# Fitting a nanobody to a bulb-type lectin domain

A site that mixes aromatic rings with charged side chains sets a binder two tasks: covering nonpolar surface while leaving polar groups with partners or access to water. The target here, a bulb-type lectin domain-containing protein from Euteleosteomorpha, posed this problem to a nanobody (VHH).

Target sequence: MSKNYLSKNDELRKGDYLLSNNREFKAVFQDDGNFVIYGWKPVWHSDTADMHAVRVCMQSDCNLVMYTRDSKPLWHTNSAKDTCNMCRLHLTDEGKLVVSREYDEIWNSSNSKGMK

Starting nanobody: QVQLVESGGGLVQAGGSLRLSCAASGFTFSSYPMGWYRQAPGKQRELVAAISSSGGTDYADFVKGRFTISRGNAKNTVYLQMNSLSVEDTAVYYCATKEFDDETGEQTFYWGQGTQVTVSS

In silico complex, binder last:
Amino acid sequence: MSKNYLSKNDELRKGDYLLSNNREFKAVFQDDGNFVIYGWKPVWHSDTADMHAVRVCMQSDCNLVMYTRDSKPLWHTNSAKDTCNMCRLHLTDEGKLVVSREYDEIWNSSNSKGMK
Amino acid sequence: QVQLVESGGGLVQAGGSLRLSCAASGFTFSSYPMGWYRQAPGKQRELVAAISSSGGTDYADFVKGRFTISRGNAKNTVYLQMNSLSVEDTAVYYCATKEFDDETGEQTFYWGQGTQVTVSS
Repeated sequence: MSKNYLSKNDELRKGDYLLSNNREFKAVFQDDGNFVIYGWKPVWHSDTADMHAVRVCMQSDCNLVMYTRDSKPLWHTNSAKDTCNMCRLHLTDEGKLVVSREYDEIWNSSNSKGMK
Repeated sequence: QVQLVESGGGLVQAGGSLRLSCAASGFTFSSYPMGWYRQAPGKQRELVAAISSSGGTDYADFVKGRFTISRGNAKNTVYLQMNSLSVEDTAVYYCATKEFDDETGEQTFYWGQGTQVTVSS
């Protein structure tokens, strides 16, 4: 059963994906290290292909961070907060990735490609 | 069984208009996205327009505001209003729906038979 969200301290590995609840959109962390949202066509990507990315982690500080095998950060949403009790990454039915802190949206893919 | 049946194609003069319809059955129409593709002879099939289950729309760059996709959920029908047609719009137009498989995440398309649109100069 595919999920539309990634919980705090969980991660995506190569080939893992999120599927929107309406099943119209898929966000996949690809084998090439790119993180891509697909609808009828690609609608967003992190631009991290071939940078040796092996995991994408929804961190307890509310930052979404992509790491190499040696745990070097290579991309992030720049969404870290001093206080972060409840956070998640989710894929909406409109084809957006959103990092939420409790009930507040603190980052979304429509306004950002993330930072290297 | 998914069935998609296009209609409304035909011969039209450049600058003219056509309205394509696609009647759908065999699935819960209001819960699925719908799309129009086209294929000219010798070319790859290409997306023209798409509409989500919630009504959000997306268009290919070549449409340039000339076409409008809409859906009538009560009639299980998706439409493509095509205005300002040019010879370059000549193609077979296909109605489609799709889903990502819940277990594999792979995309599955369902296609209609197509309707011919021919634009004469």

Numbering runs sequentially along each chain and follows no antibody scheme. All structures and outcomes came from prediction, and none from measurement.

In the starting model, binder residues P33, Y37, L47, A50, A96, K98 and F109 surrounded target W40. Binder S53 hydrogen-bonded to target E24, while F100, in the binder's CDR3 loop, covered target L19, E24, F25, K26 and Y38. Each mutant was made from and compared with the current lead, initially this starting design.

## 1. A50->E and S52->N

The A50->E, S52->N mutant was predicted to bind less avidly than the current lead. In CDR2, E50 lay against target W40 as alanine had, and N52 only brushed target E24 and F25. Placing a carboxylate against the indole may have carried a desolvation cost, although neither substitution was tested alone.

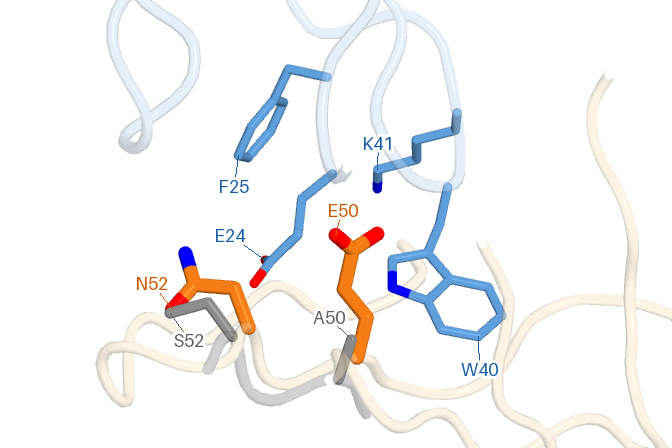
A50->E and S52->N near target E24, F25, W40 and K41, with old side chains gray, new ones orange and target residues blue. In every panel, a dashed line is a polar contact in that particular model; a bond that most other predictions lack is treated as absent in the text.

## 2. A96->R

Introduced into this binder, A96->R was a major setback for predicted binding. The alanine, at the base of CDR3, had rested against target W40, and the mutant could not be placed reliably on the target. A long, charged side chain probably did not fit where a methyl group had sat.

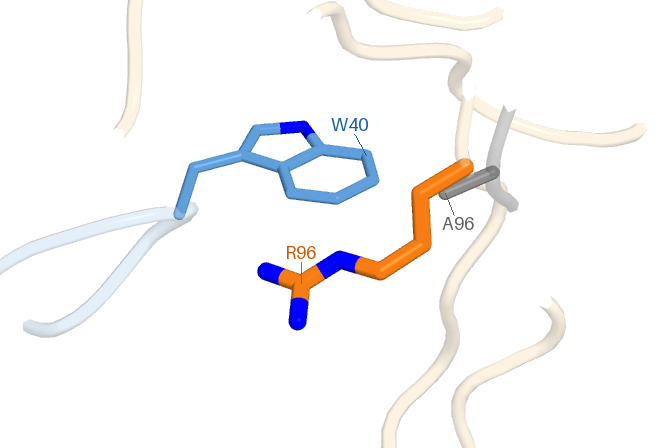
A96->R beside target W40.

## 3. S52->R and K98->I

When S52->R and K98->I were made, predicted binding stayed about level. Binder R52 reached target F25. In CDR3, I98 kept the contact with target W40 but lacked lysine's hydrogen bond to the E24 backbone. Binder Q107 gained a bond to the target G39 backbone, while binder D58 lost its salt bridge with target K41. Gains and losses may have cancelled, and the lead was unchanged.

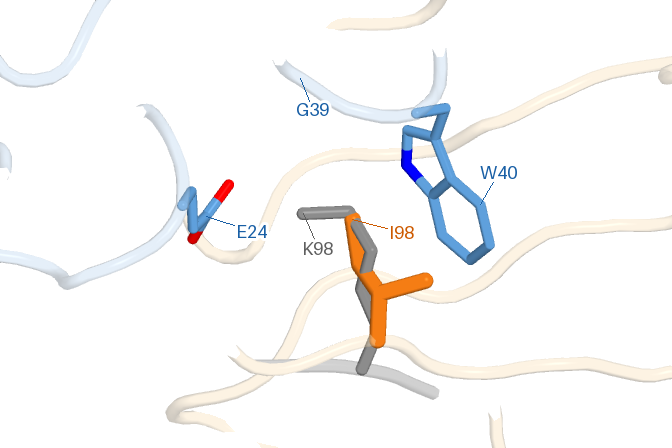
K98->I with target E24, G39 and W40.

## 4. A50->L and F100->Y

Modelled engagement of the target by the A50->L, F100->Y mutant persisted essentially unchanged. Binder L50 touched target K41 as well as W40, and Y100 exchanged contact with target Y38 for a hydrogen bond to the G39 backbone. Binder Y37 gained a hydrogen bond to target W40, but L47 lost contact with that residue and K98 lost its bond to target E24. The pair was tolerated but not kept.

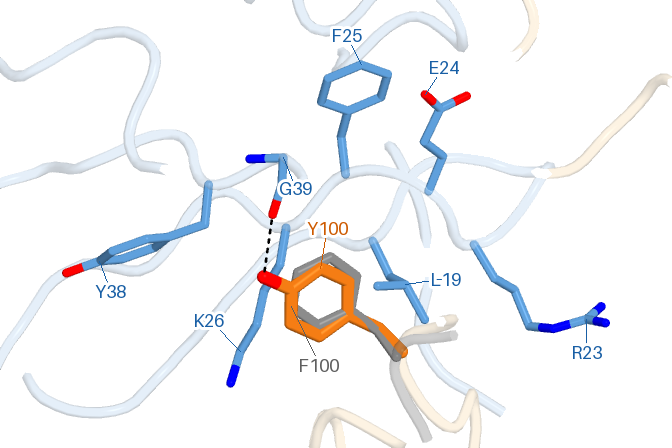
F100->Y among target L19, F25, K26, Y38 and G39.

## 5. F100->L and T104->I

The predicted grip of the F100->L, T104->I mutant was far looser than before. Of the target patch that phenylalanine had covered, leucine reached only L19, and the backbone hydrogen bond to target R23 disappeared. Binder I104, like the threonine before it, hardly met the target. Lost packing was a plausible cause, but other polar contacts also shifted, and the two substitutions were not separated.

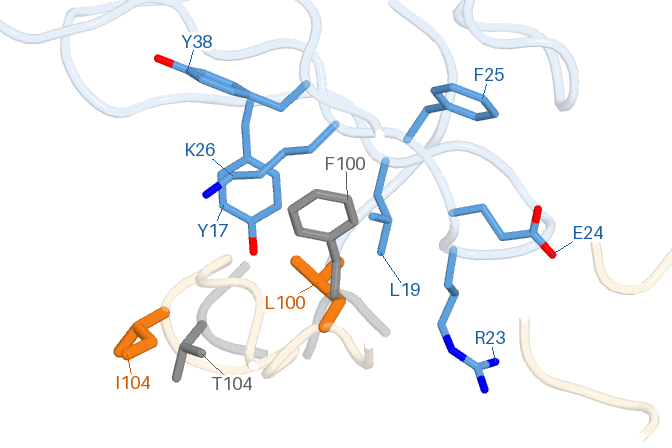
F100->L and T104->I with target Y17, L19, R23, F25, K26 and Y38.

## 6. F100->Q and D102->Q

Assessed with F100->Q and D102->Q, the binder was predicted to underperform the current lead by a wide margin. Binder F100 had covered the patch around target L19, and D102 had contacted target S2 and R23. No dependable bound structure emerged. A polar amide may have suited that patch poorly, though either substitution could have been responsible.

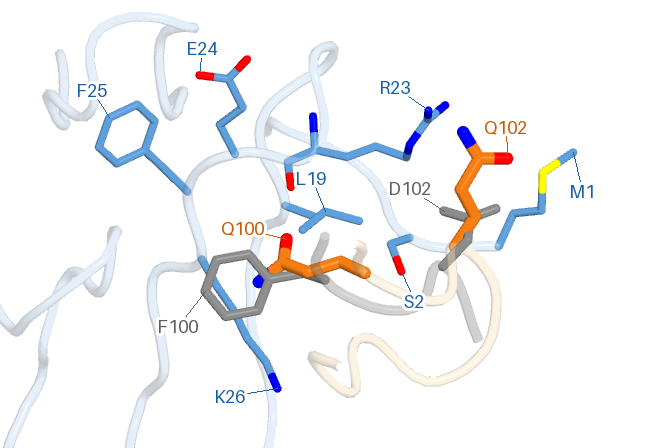
F100->Q and D102->Q with target S2, L19, R23, F25 and K26.

## 7. Y32->F and D58->I

The Y32->F, D58->I mutant was expected to bind much as the current lead did, and was not retained. Binder Y32 in CDR1 had only grazed target E24, and F32 made no lasting contact. In CDR2, I58 replaced the salt bridge to target K41 with packing against W40 and K41, suggesting that this charge pair was replaceable.

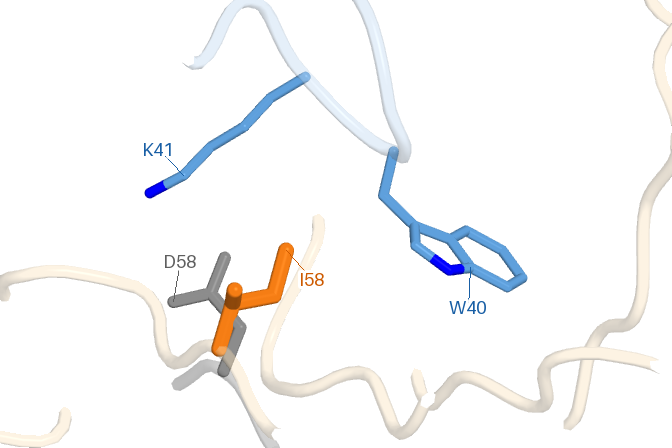
D58->I beside target W40 and K41.

## 8. S53->Y and F100->V

Introduced together, S53->Y and F100->V were a severe setback for computed binding. Binder S53 had hydrogen-bonded to target E24, and F100 had spanned the neighbouring patch. The mutant's position on the target was too uncertain to reveal new contacts. Added bulk in CDR2, shorter reach in CDR3, or both might have caused the loss.

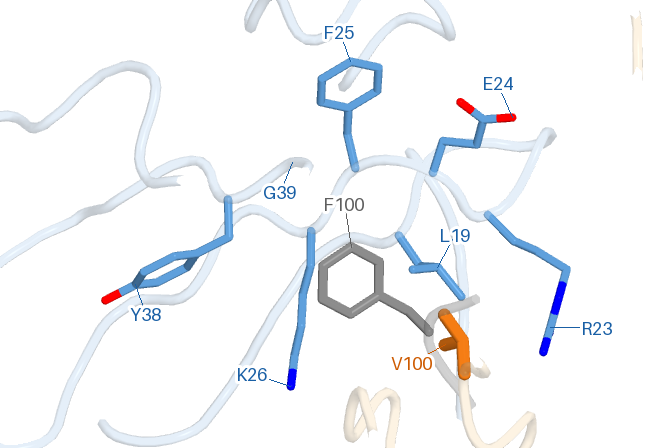
F100->V among target L19, E24, F25, K26 and Y38.

## 9. P33->H

When P33->H was made, predicted binding fell sharply. This CDR1 proline had lain against target E24 and W40. Histidine added hydrogen bonds to both and reached F25, but binder L47 and A96 lost contact with target W40, and the S53 backbone lost its bond to target E24. The larger ring apparently made its contacts at its neighbours' expense.

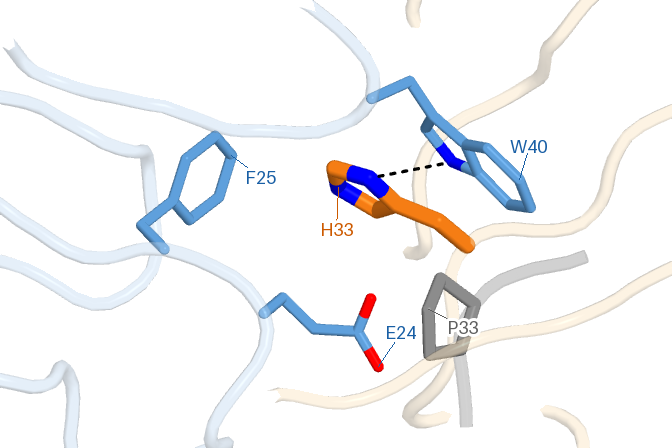
P33->H with target E24, F25 and W40.

## 10. S53->Y

Modelled engagement by the S53->Y mutant waned greatly. Serine had bonded to target E24 through both backbone and side chain, whereas tyrosine made neither bond and lay against target D93. A short hydroxyl side chain can join its own backbone in holding a carboxylate, a geometry tyrosine probably could not match. This substitution alone could therefore have explained mutant 8, leaving the effect of V100 unknown.

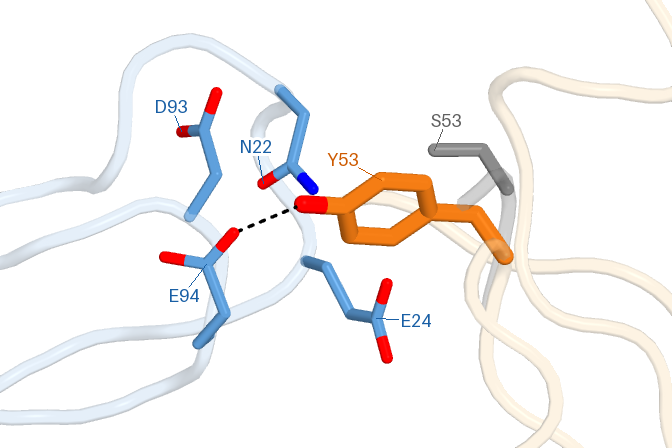
S53->Y near target N22, E24, D93 and E94.

## 11. S31->E and T108->S

The predicted grip of the S31->E, T108->S mutant was tighter than before, and it became the current lead. Binder position 31 in CDR1 only skimmed target E24 with either residue, and position 108 in CDR3 had no persistent target contact. Binder K98 lost its hydrogen bond to the target E24 backbone. These contacts did not explain the gain.

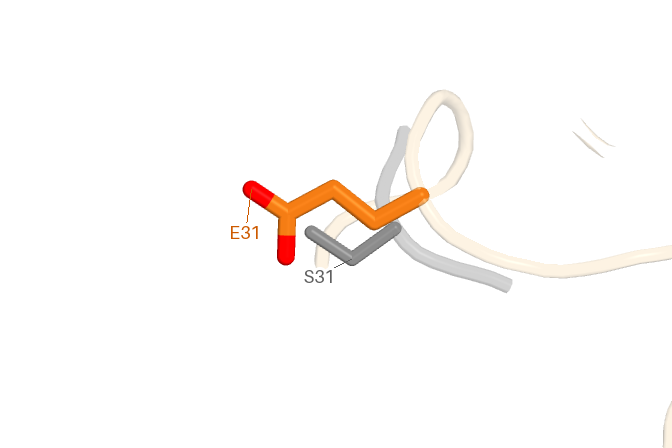
S31->E, with no target residue close enough to be drawn.

## 12. G105->F

Assessed with G105->F, the binder was predicted to fall far short of the current lead. The backbone of this CDR3 glycine had hydrogen-bonded to target Y17 and K26, and the mutant gave no trustworthy bound arrangement. Glycine permits close approaches and unusual backbone angles, either of which phenylalanine may have prevented.

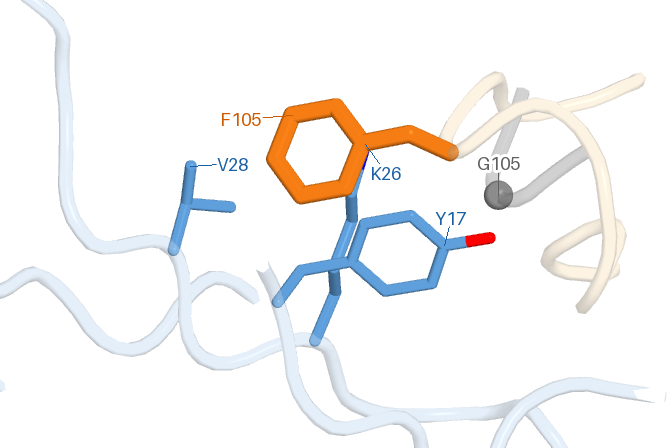
G105->F laid onto the earlier design's pose, with target Y17, K26 and V28.

## 13. K98->Y

The K98->Y mutant was predicted to bind more avidly than the current lead, and replaced it. In the lead, lysine had contacted target W40 and hydrogen-bonded to the G39 backbone. Tyrosine packed against target E24, G39 and W40 and bonded to the E24 backbone. A rigid ring with a polar tip plausibly suited this mixture of aromatic surface and exposed backbone.

Binder E103 and Q107 also gained hydrogen bonds to target Y17 and G39, respectively. The predicted gain came despite the loss of salt bridges from binder D58 to target K41 and from binder E99 to target R23, along with F100's backbone bond to that arginine.

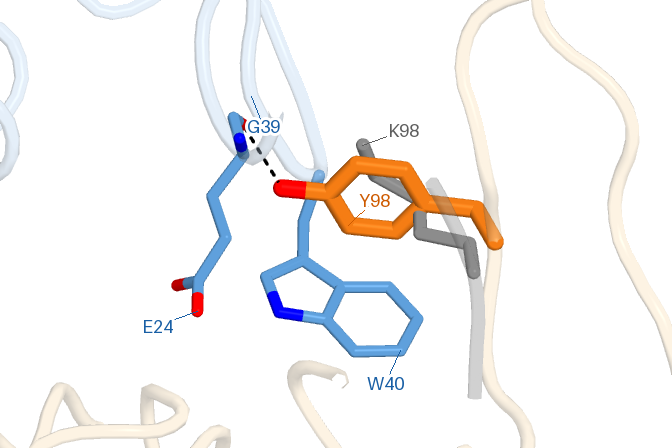
K98->Y with target E24, G39 and W40.

## 14. M34->L and D102->Y

Introduced into this binder, M34->L and D102->Y were a setback for predicted binding. Binder position 34 stayed at the fringe of target W40. Y102 kept the backbone hydrogen bond to target S2 but merely lay against R23, with which aspartate had formed a salt bridge in the current lead. Losing that charge pair may have mattered, though an effect of L34 could not be excluded.

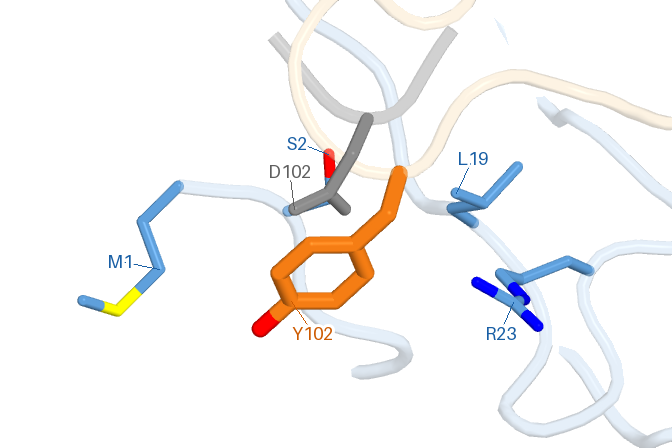
D102->Y near target M1, S2, L19 and R23.

## 15. S53->H and F100->W

When S53->H and F100->W were made, computed binding went down. Binder H53 still hydrogen-bonded to target E24 and touched D93, but lost serine's backbone bond. W100 covered the same target residues as phenylalanine and added bonds to the R23 and E24 backbones. The salt bridges of binder D58 and E99 returned, while A96 lost target W40 and E103 lost target Y17. The larger residues may have disturbed the fit despite the added polar contacts.

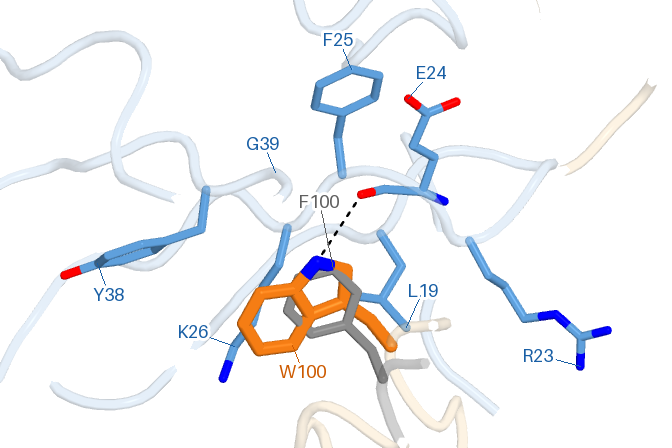
F100->W among target L19, R23, E24, F25, K26 and Y38.

## 16. D58->E and D101->S

Predicted engagement by the D58->E, D101->S mutant remained about the same, so the lead stood. The longer E58 formed a salt bridge with target K41, while S101, like aspartate, scarcely met target Y17. Binder L47 and E103 lost their contacts with target W40 and Y17, respectively. As in mutant 7, a charge pair at this position seemed to count for little.

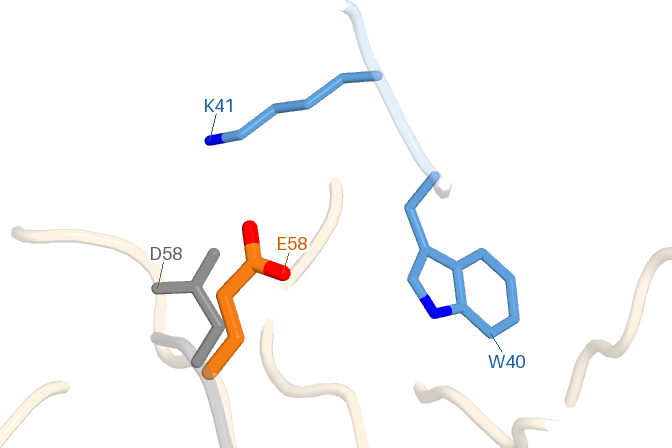
D58->E beside target W40 and K41.

## 17. F100->I and D101->S

The modelled grip of the F100->I, D101->S mutant was tighter than before, and both substitutions were carried forward. Binder I100 retained target L19, F25 and K26 but gave up E24 and Y38, and S101 lightly touched target Y17 and L19. Binder E103 lost its bond to target Y17.

The contacts alone did not account for the gain. Because S101 had also appeared in the neutral mutant 16, isoleucine was the likelier contributor, perhaps through its branched shape, but it was never tested alone. Its isomer leucine had fared very differently in mutant 5, with another partner substitution and an earlier lead.

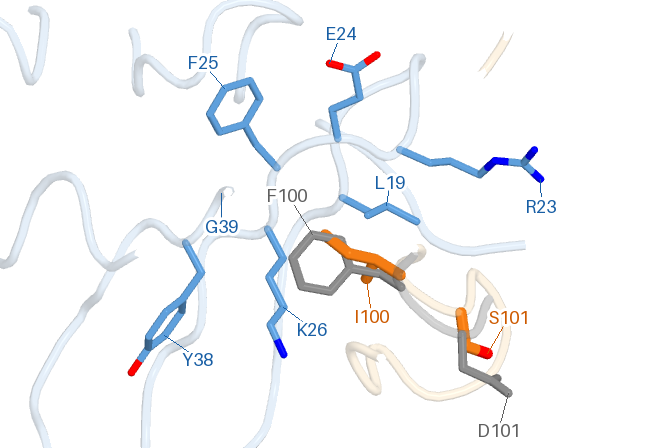
F100->I and D101->S with target L19, E24, F25, K26 and Y38.

## 18. Y98->F and I100->F

Assessed with Y98->F and I100->F, the binder was predicted to underperform the current lead. F98 kept tyrosine's packing against target E24, G39 and W40 but had no hydroxyl to bond to the E24 backbone. F100 regained target E24 and Y38. The decline could have reflected the missing hydroxyl, the loss of isoleucine, or both.

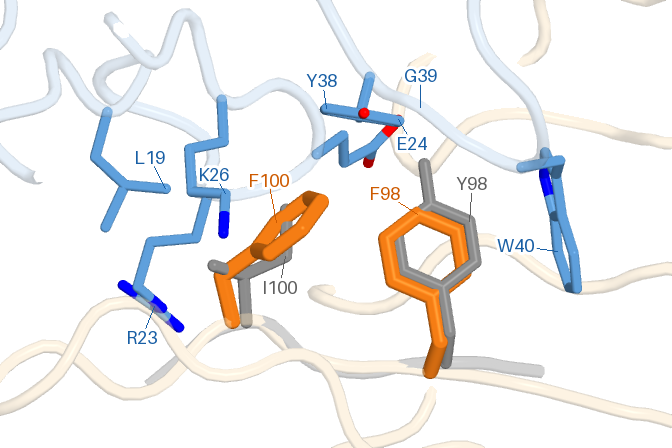
Y98->F and I100->F with target L19, E24, K26, Y38, G39 and W40.

## The resulting design and the needs of the site

The best design was mutant 17, which carried S31->E, K98->Y, F100->I, D101->S and T108->S. It was predicted to bind far better than the starting nanobody, and its interface was modelled with confidence.

Final nanobody: QVQLVESGGGLVQAGGSLRLSCAASGFTFSEYPMGWYRQAPGKQRELVAAISSSGGTDYADFVKGRFTISRGNAKNTVYLQMNSLSVEDTAVYYCATYEISDETGEQSFYWGQGTQVTVSS

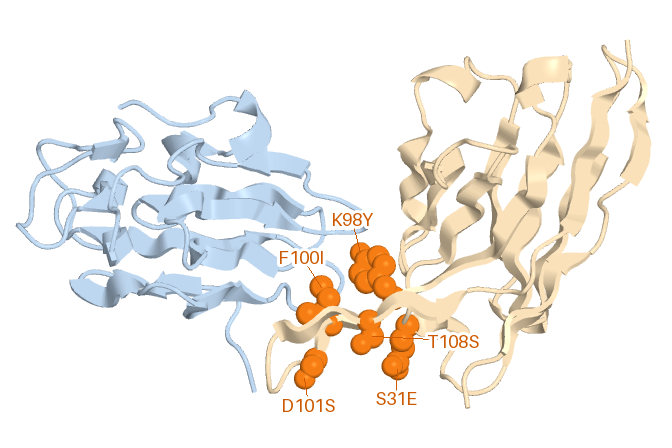
The final complex, with the target pale blue, the binder pale orange and side chains that differ from the start shown as orange spheres.

The predictions favored a close, largely nonpolar enclosure for target W40, built from binder P33, Y37, L47, A50, A96, Y98 and F109. Compact residues were preferred at 33 and 96, and tyrosine at 98 offered both ring packing and a hydrogen bond. Target E24 was best served by a small hydrogen-bonding serine at binder position 53.

Along CDR3, the predictions favored a hydrophobic residue at 100 over target L19, F25 and K26, with isoleucine alongside S101 doing best. They also favored keeping glycine at 105 against target Y17 and K26 and, less certainly, aspartate at 102 beside target R23.

The clearest thing to avoid was added bulk at binder positions 33, 53, 96 and 105. Paired substitutions also cast doubt on glutamate at 50 and on leucine or glutamine at 100. Pursuing a salt bridge to target K41 brought no evident benefit, and extra contacts did not by themselves improve predicted binding. The models preferred side chains that preserved the fit around target W40 and E24.